# Reading a nanobody interface with an ECF-type sigma factor

The starting design is a 118-residue nanobody whose CDR1 and CDR2 loops lie against a largely helical surface. Its target is an RNA polymerase ECF-type sigma factor from Flavobacteriaceae, possibly a single domain of that protein.

Target sequence: MLSLFYPIVLNYKEQFTLSEKELIERCCKQDLRAQSELYQLFADKLFHVCLKYSKNYEDAEDTLQDSFLSIFSKIHQYKKKGSFEGWMKRVVINTALQKYRSKAMLNTVPEENIEEGTGEINFEKENISVDYLLSLIQELPDRYRLVFNLYVLDRFSHKEIAAMLKISEGTSKSNLSRARCFLKQKIEANQHIEK

Starting nanobody: QVQLVETGGGLVQPGGSLKLSCAASGSISRLGMMGWYRQAPGKQRELVATMFGKKITLSEDSVKGRFTISRDNAKNTVYLQMNSLKPEDTAVYYCNALPSGSSGPQYWGQGTQVTVSS

Predicted starting complex, target first:
């Protein structure tokens, strides 16, 4: 009798018995159960951050794993400025950007070959699902995808983006405009076909 | 569904070695976790070592340097190499999997007995 219901309840309770404060403290000491629980609690949420910065699921999975290695090694640096989840998300974003700073940023596309968009896209007004939007973002060229995510989705300024990506503010603004144009064209083409 | 089959347990003298294997039938996502728990008589089941995806391995402090978790993705199998075994390592060892990461069901093997005794 107890075994049929008891293991299910115990498994969930055993997985999530630590408070956030206790979880952080024990992860700083490299405690196995705490590190496992941290992964279990946040892997899916942080994976979604990886997905929007990545071109496909395989790259997102690699980024998540590298991110957790960084989180485990750097968790003692969390100074309790802002939420712990926000701190981890920033580690994930930095990990994702590291993959693109090295070689991909040297392969520039001439800016004058791409028309710049002028408007923002209201995704709710266009009735676009989150999954469809994610797929379009993943289709963006790397430089446009990074700037779109940083500016539109994660609310960094062009000045901050320029520093983070080691590009000019003008390049950041141009890449954003091109990302918006790309996404708008894809959305409008899809709506036209559905007619 | 995922089924987990452990092998490799047995009786060994202190200082000896064993290698546990856990073969998974069914799909384990690349974000999934596989690992080893143990339960000694009269004690609670405790996590010994775990592996997330293809890169991250973690193990309990009391077994670091002695136990190594590894994975053969082609065989969908996780291993626990146990060296320098001590009587306190005597326990039933259980394979565990969370095939979809933090969501979805958790699966357990039947367990394999490891006994360290002179």
């Amino acid at each position: 009798m107890l075994s049929l219901f008891y293991p299910i309840v115990l498994n969930y309770k055993e997985q999530f018995t630590l408070s956030e404060k206790e979880l952080i403290e024990r992860c700083c000491k490299q405690d196995l159960r705490a590190q496992s629980e941290l992964y279990q609690l946040f892997a899916d949420k942080l994976f979604h951050v990886c997905l929007k910065y990545s071109k496909n699921y395989e790259d997102a999975e690699d980024t998540l794993q590298d991110s957790f290695l960084s989180i485990f090694s750097k968790i003692h640096q969390y100074k309790k400025k802002g939420s712990f989840e926000g701190w981890m998300k920033r580690v994930v974003i930095n990990t994702a950007l590291q993959k693109y700073r090295s070689k991909a940023m040297l392969n520039t596309v001439p800016e004058e070959n791409i028309e710049e968009g002028t408007g923002e896209i209201n995704f709710e007004k266009e009735n676009i699902s989150v999954d469809y939007l994610l797929s379009l973002i993943q289709e963006l060229p790397d430089r446009y995808r990074l700037v779109f995510n940083l500016y539109v989705l994660d609310r960094f300024s062009h000045k901050e983006i320029a520093a983070m990506l080691k590009i000019s503010e003008g390049t950041s603004k141009s890449n954003l405009s091109r990302a918006r144009c790309f996404l708008k064209q894809k959305i409008e083409a899809n709506q036209h076909i559905e007619k | 569904q995922v089924q987990l089959v452990e092998t490799g347990g047995g009786l060994v003298q202190p200082g000896g070695s064993l290698k546990l294997s856990c073969a998974a039938s069914g799909s384990i996502s690349r974000l999934g976790m596989m690992g080893w728990y143990r339960q000694a008589p009269g004690k609670q089941r405790e996590l010994v070592a775990t592996m997330f995806g293809k890169k991250i391995t973690l193990s309990e402090d009391s077994v670091k340097g002695r136990f190594t978790i590894s994975r053969d993705n082609a065989k969908n199998t996780v291993y626990l190499q146990m060296n320098s075994l001590k009587p306190e390592d005597t326990a039933v060892y259980y394979c565990n999997a969370l095939p979809s990461g933090s969501s979805g069901p958790q699966y357990w093997g039947q367990g394999t007995q490891v006994t360290v005794s002179s």

Every structure and every effect on binding described here comes from computation, not experiment. Residues are numbered sequentially along each chain, rather than by an antibody scheme.

In CDR1, the binder's Arg30 forms a salt bridge with target Glu61, Leu31 rests against target Phe47 and Leu64, and Met33 lies across target Ser36, Tyr39 and Gln40. In CDR2, Phe52 meets target Ser36, Tyr39 and Phe72, Lys55 pairs with target Asp66, and Ile56 touches target Gln65 and Leu69. The binder's Leu47 (framework) and Leu58 (CDR2) both reach target Leu32, while Leu98 (CDR3) leans on target Gln40.

Each variant is built on, and compared with, the working design, meaning the best so far. Mutations always refer to the binder.

## Across CDR1 and CDR2

Q: Would Arg30 to Glu, together with Gly53 to Thr, hurt the binder's grip on the target?

A: Yes, predicted binding weakens greatly, and the variant cannot be placed reliably. Glu30 would put a negative charge beside Arg30's former partner, target Glu61. Thr53 adds a branched side chain where glycine only grazes target Gln65. Either could be responsible, and the working design stays.

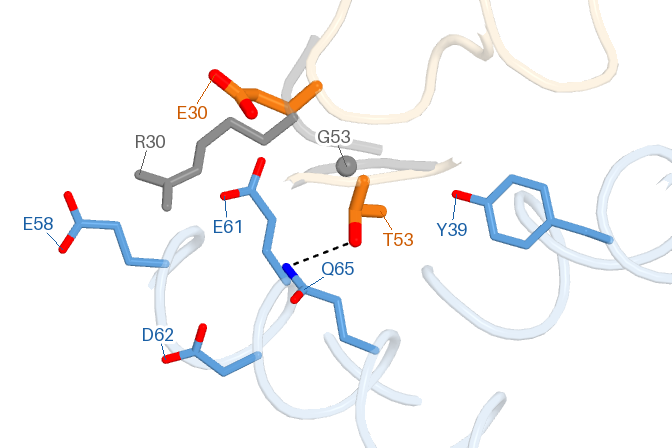
Arg30 to Glu and Gly53 to Thr near target Glu61 and Gln65, with old side chains gray, new ones orange and target residues blue. Only one of the repeated predictions is pictured each time, with dashes for its possible hydrogen bonds; the description keeps to bonds found in a majority of the models.

Q: With Leu31 to Ile and Leu58 to Pro, does the binder still hold onto the target as well as before?

A: No, it is predicted to hold on far less well, with no trustworthy binding position. Ile31 reshapes the side chain facing target Phe47 and Leu64. Pro58 replaces the leucine covering target Leu32 and Gln35, and removes a backbone hydrogen-bond donor, which could distort CDR2. This variant cannot separate the effects, and both mutations are dropped.

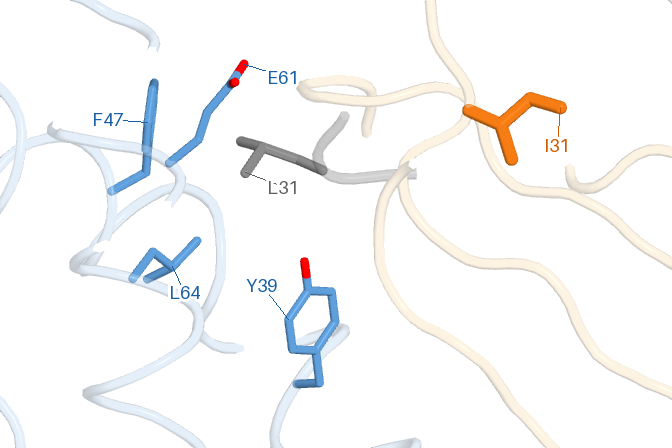
Leu31 to Ile, laid onto the earlier design's pose, with target Tyr39, Phe47, Glu61 and Leu64.

Q: Would Lys54 to Ser and Ile56 to Tyr help or hurt the interaction?

A: Hurt, by prediction, so neither is kept. Lys54 only brushes target Asp62 and Gln65, and serine still brushes Gln65. Tyr56 keeps isoleucine's contact with target Leu69 but trades Gln65 for Phe72, and the binder shifts position. The ring may be too bulky here, though losing a positive charge near an acidic surface could also matter.

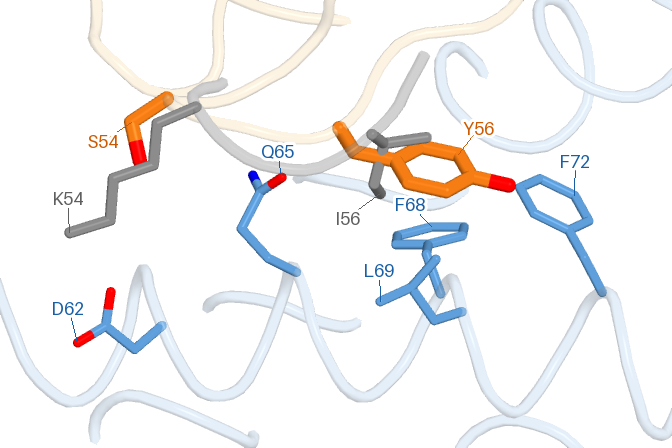
Lys54 to Ser and Ile56 to Tyr with target Asp62, Gln65, Phe68, Leu69 and Phe72.

Q: Would Leu31 to Asp, combined with Ile56 to Tyr, likely compromise the binder's hold?

A: Yes, the predicted hold is severely compromised, and no dependable arrangement emerges. Asp31 would push a charge against the nonpolar target residues Phe47 and Leu64, where shedding water is costly. That is a plausible cause, but Tyr56 is again present. The working design is still the original.

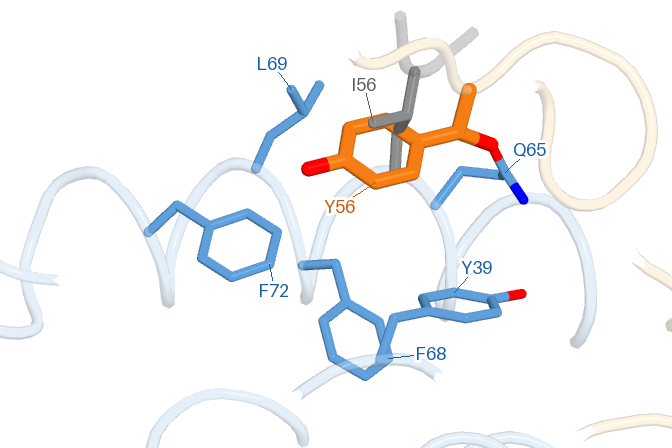
Ile56 to Tyr with target Tyr39, Gln65, Phe68, Leu69 and Phe72.

## CDR2 beside the target's Gln65

Q: Could Lys55 to Arg cost the binder some of its grip?

A: No, the modelled grip tightens. Arginine preserves lysine's salt bridge to target Asp66, along with its close contact and backbone hydrogen bond with target Gln65. It also adds a hydrogen bond to the backbone of target Asp62. Its broad guanidinium group can serve several acceptors at once, which probably explains the gain. Arg55 joins the working design.

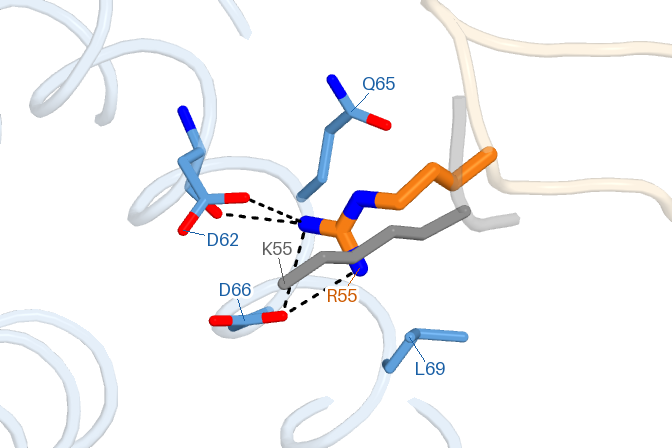
Lys55 to Arg with target Asp62, Gln65, Asp66 and Leu69.

Q: Is Ile56 to Leu likely to be harmful to binding?

A: No, it is predicted to be beneficial and is carried forward. Leu56 still sits against target Gln65 and Leu69, and its backbone now hydrogen-bonds to Gln65, while the binder's Lys54 loses such a bond. The binder's Arg30 also gains contact with target Phe47. Leucine branches farther from the backbone than isoleucine, which may let the loop settle more comfortably.

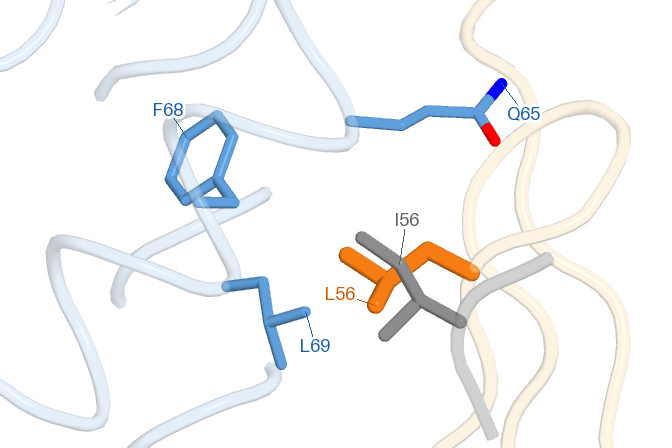
Ile56 to Leu with target Gln65, Phe68 and Leu69.

Q: Would Phe52 to Pro, with Gly53 to Ser, hurt the binder's grip?

A: Yes, predicted binding falls sharply, and the pair is discarded. Phe52 spans target Gln35, Ser36 and Tyr39, whereas proline reaches only Tyr39. Ser53, like glycine, scarcely meets the target, and the binder's Lys54 loses a salt bridge to target Glu61. Both the missing ring and a less flexible loop could contribute.

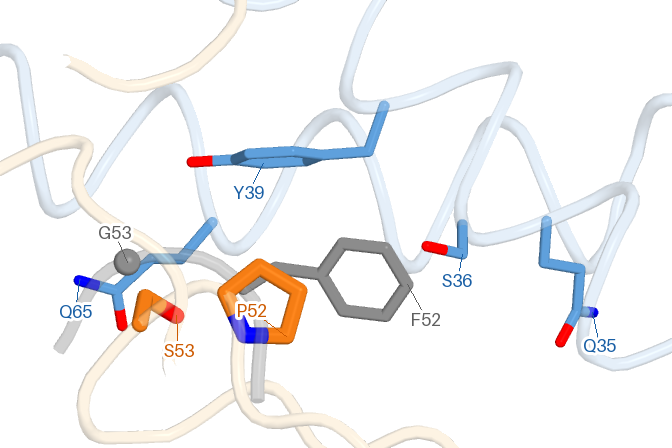
Phe52 to Pro and Gly53 to Ser with target Gln35, Ser36, Tyr39 and Gln65.

## CDR1 and CDR3 near the target's Asp44

Q: With Leu31 to Ile alone, does the binder still hold on as well as before?

A: Yes, about as well in the prediction, so Leu31 stays. Isoleucine keeps the backbone hydrogen bond to target Tyr39 and the contacts with Asp44 and Phe47, and adds Ala43 and Leu64. Either hydrophobic shape seems to fit. This casts suspicion on Pro58 in the earlier pairing, although the working design has changed since then.

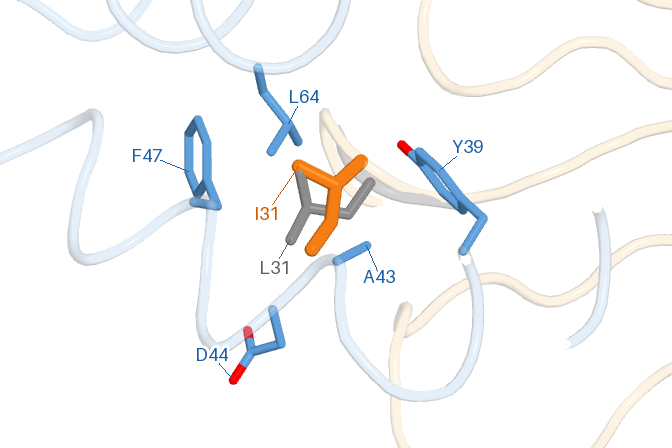
Leu31 to Ile with target Tyr39, Ala43, Asp44, Phe47 and Leu64.

Q: Would Leu98 to Arg and Gly101 to Asn help or hurt the interaction?

A: Help, according to the prediction, and both enter the working design. Leu98 merely leans on target Gln40, but arginine hydrogen-bonds to it and forms a salt bridge with target Glu37. Gly101 hardly reaches Gln40, while Asn101 bonds to it through the backbone and also hydrogen-bonds to target Asp44. Between them, the binder's Pro99 gains a backbone bond to Gln40, and its Ser100 bonds to Asp44. Polar groups appear to suit this polar patch, though neither mutation can be credited alone.

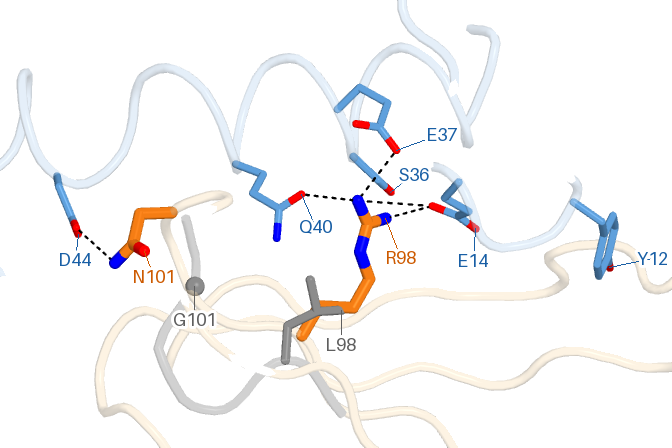
Leu98 to Arg and Gly101 to Asn with target Glu37, Gln40, Asp44 and nearby residues.

## Around the target's Tyr39

Q: Would Phe52 to Ile, with Lys54 to Arg, likely compromise the hold?

A: Yes, the expected hold is much weaker, and neither is kept. In the working design, Phe52 touches target Gln35, Ser36, Tyr39 and Phe72, and its backbone bonds to Gln65. Isoleucine retains only Tyr39. Arg54 pairs with target Asp62 instead of Glu61, the binder shifts, and its Arg98 loses target Glu37. The disturbance thus extends well beyond the mutated sites.

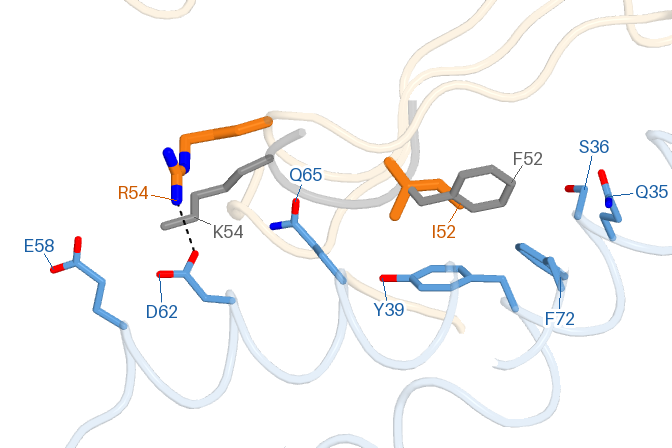
Phe52 to Ile and Lys54 to Arg with target Gln35, Ser36, Tyr39, Asp62 and Phe72.

Q: Could Met33 to Thr, together with Phe52 to Ile, cost the binder some grip?

A: Yes, the computed grip loosens, so the working design stands. The shorter Thr33 keeps target Tyr39 and hydrogen-bonds to Gln40, but gives up methionine's contact with Ser36. Ile52 again reaches only Tyr39. Shrinking both side chains probably leaves this surface poorly covered.

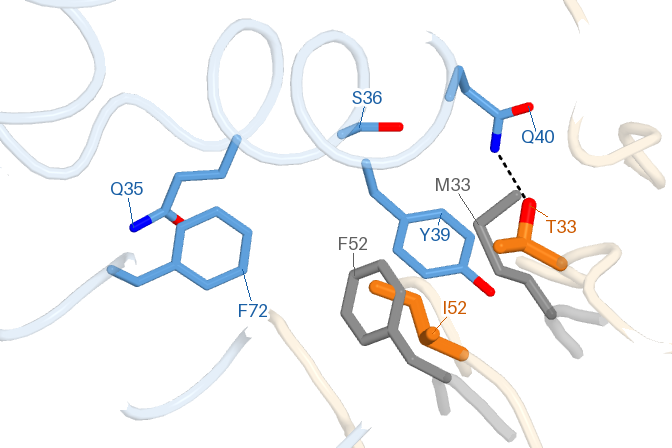
Met33 to Thr and Phe52 to Ile with target Gln35, Ser36, Tyr39, Gln40 and Phe72.

Q: Now that CDR3 has changed, is Leu31 to Ile likely to be harmful?

A: No, it is again predicted to be neutral, and leucine remains. Ile31 keeps the contacts with target Tyr39, Phe47 and Leu64 and adds Ala43. Elsewhere, hydrogen bonds from the binder's Phe52 to target Gln65 and from its Asn101 to target Asp44 disappear. The gains and losses may simply cancel.

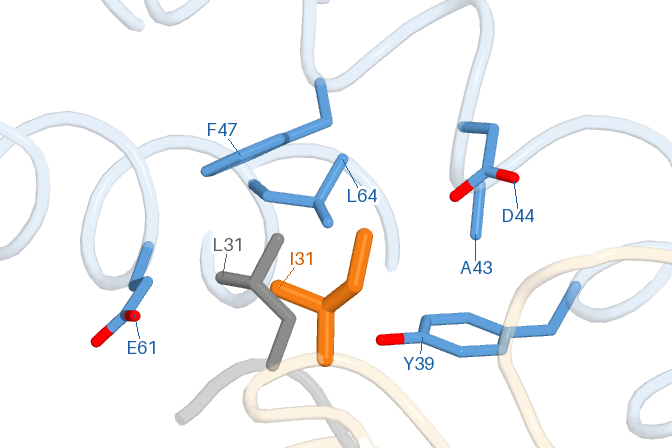
Leu31 to Ile with target Tyr39, Ala43, Asp44, Phe47, Glu61 and Leu64.

Q: Would Leu31 to Ile, combined with Phe52 to Ile, hurt the binder's grip?

A: Yes, predicted binding weakens greatly, and the pair is dropped. Ile31 reproduces leucine's contacts, but Ile52 is left with only target Tyr39. The binder's Lys54 swaps target Glu61 for Glu58, its Leu56 leaves target Phe68, and its Arg98 loses target Glu37. Since Ile31 is tolerated alone, position 52 is the likelier source of trouble.

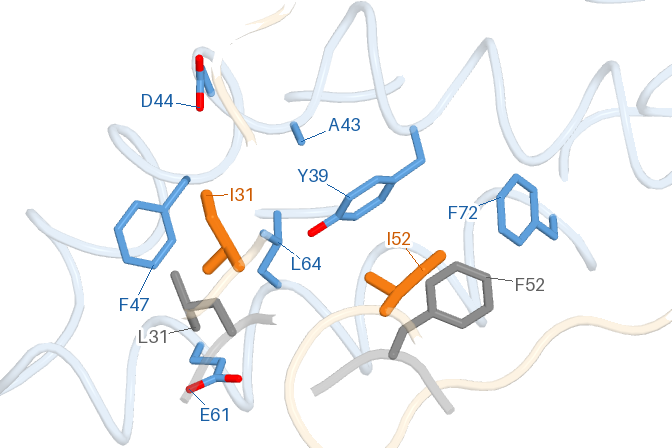
Leu31 to Ile and Phe52 to Ile with target Tyr39, Phe47, Leu64 and Phe72.

Q: With only Phe52 to Ile, does the binder still hold on as well as before?

A: No, it is predicted to hold on less well, so Phe52 stays. Contacts with target Gln35, Ser36 and Phe72 vanish, as does the backbone bond to Gln65. The binder's Leu56 also loses target Phe68 and its own bond to Gln65, and its Lys54 loses target Glu61. The ring apparently both covers the surface and positions its neighbors. The contacts do not fully explain why adding Ile31 or Arg54 deepens the loss.

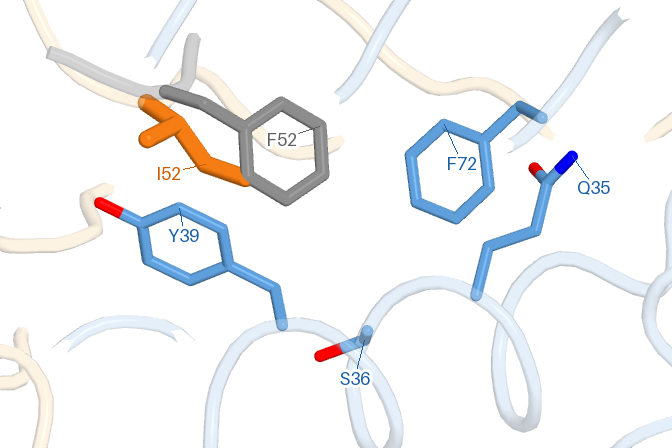
Phe52 to Ile with target Gln35, Ser36, Tyr39 and Phe72.

## The flanks of CDR2

Q: Would Lys54 to Arg, on its own, help or hurt the interaction?

A: Neither, really, by prediction, so lysine is retained. Arginine makes the same salt bridge to target Glu61, and the binder's Leu56 picks up contact with target Gln65. Unlike at position 55, the guanidinium finds no additional partner, which may be why it brings no advantage.

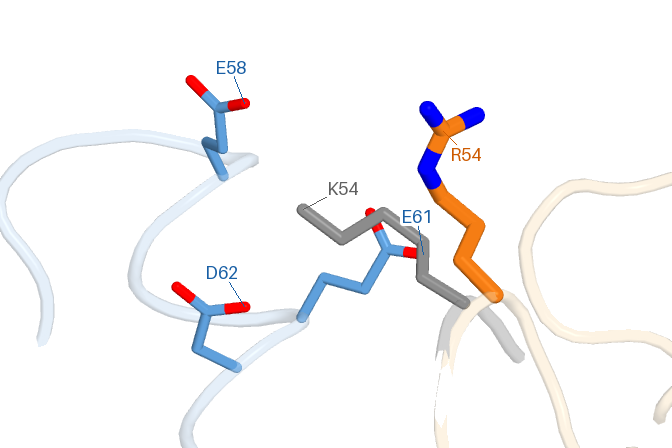
Lys54 to Arg with target Glu58, Glu61 and Asp62.

Q: Would Thr50 to Ile likely compromise the binder's hold?

A: Unlikely; the predicted hold stays about the same, and Thr50 remains. Threonine only skims target Leu32 and Ser36, while isoleucine makes firmer nonpolar contact with Leu32. However, the binder's Arg98 exchanges its salt bridge with target Glu37 for a hydrogen bond to Ser36, perhaps offsetting the gain.

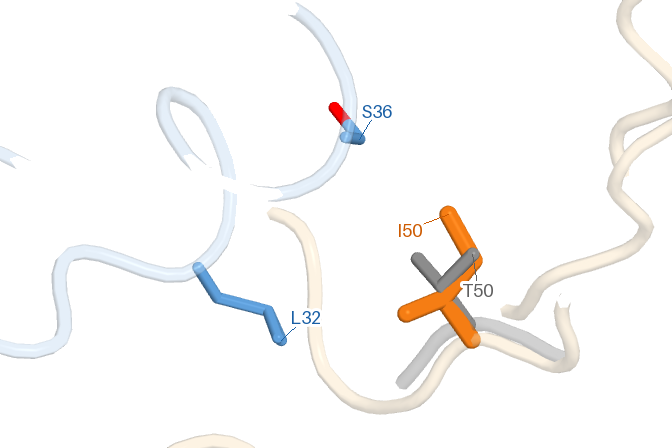
Thr50 to Ile with target Leu32 and Ser36.

## The whole interface

The best design overall carries Lys55 to Arg, Ile56 to Leu, Leu98 to Arg and Gly101 to Asn. It is predicted to bind far better than the starting design, and its interface is modelled with confidence.

Final nanobody: QVQLVETGGGLVQPGGSLKLSCAASGSISRLGMMGWYRQAPGKQRELVATMFGKRLTLSEDSVKGRFTISRDNAKNTVYLQMNSLKPEDTAVYYCNARPSNSSGPQYWGQGTQVTVSS

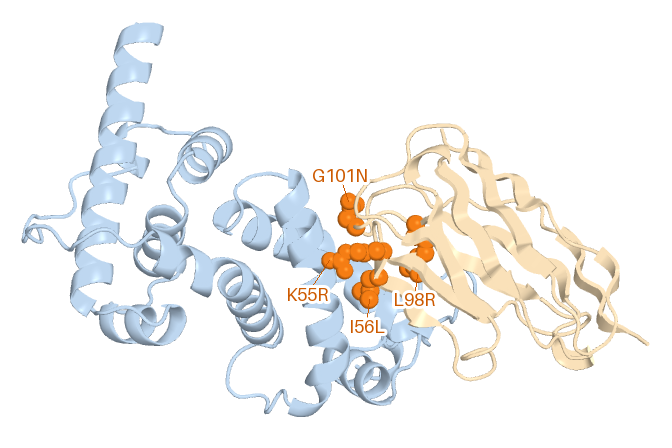
The whole final complex, with the target pale blue, the binder pale orange and side chains that differ from the start as orange spheres.

## What this target wants from a binder

The predictions favor a hydrophobic center with polar, positively charged edges. In the center, they prefer the aromatic Phe52 across target Gln35, Ser36, Tyr39 and Phe72, and Leu56 against target Phe68 and Leu69. Binder position 31 takes leucine or isoleucine against target Phe47 and Leu64. The binder's Met33 and Leu58 complete this surface, though neither is tested alone.

At the edges, they favor Arg55 facing target Asp62 and Asp66, and the pair Arg98 and Asn101 along target Glu37, Gln40 and Asp44. Target Glu61 is met by the binder's Arg30 and by either lysine or arginine at position 54.

The clearest thing to avoid is replacing the ring at binder position 52 with a smaller side chain. Acidic residues at 30 or 31, substitutions for Gly53, tyrosine at 56 and proline at 58 also deserve caution, although each appears only alongside another mutation in variants predicted to bind worse.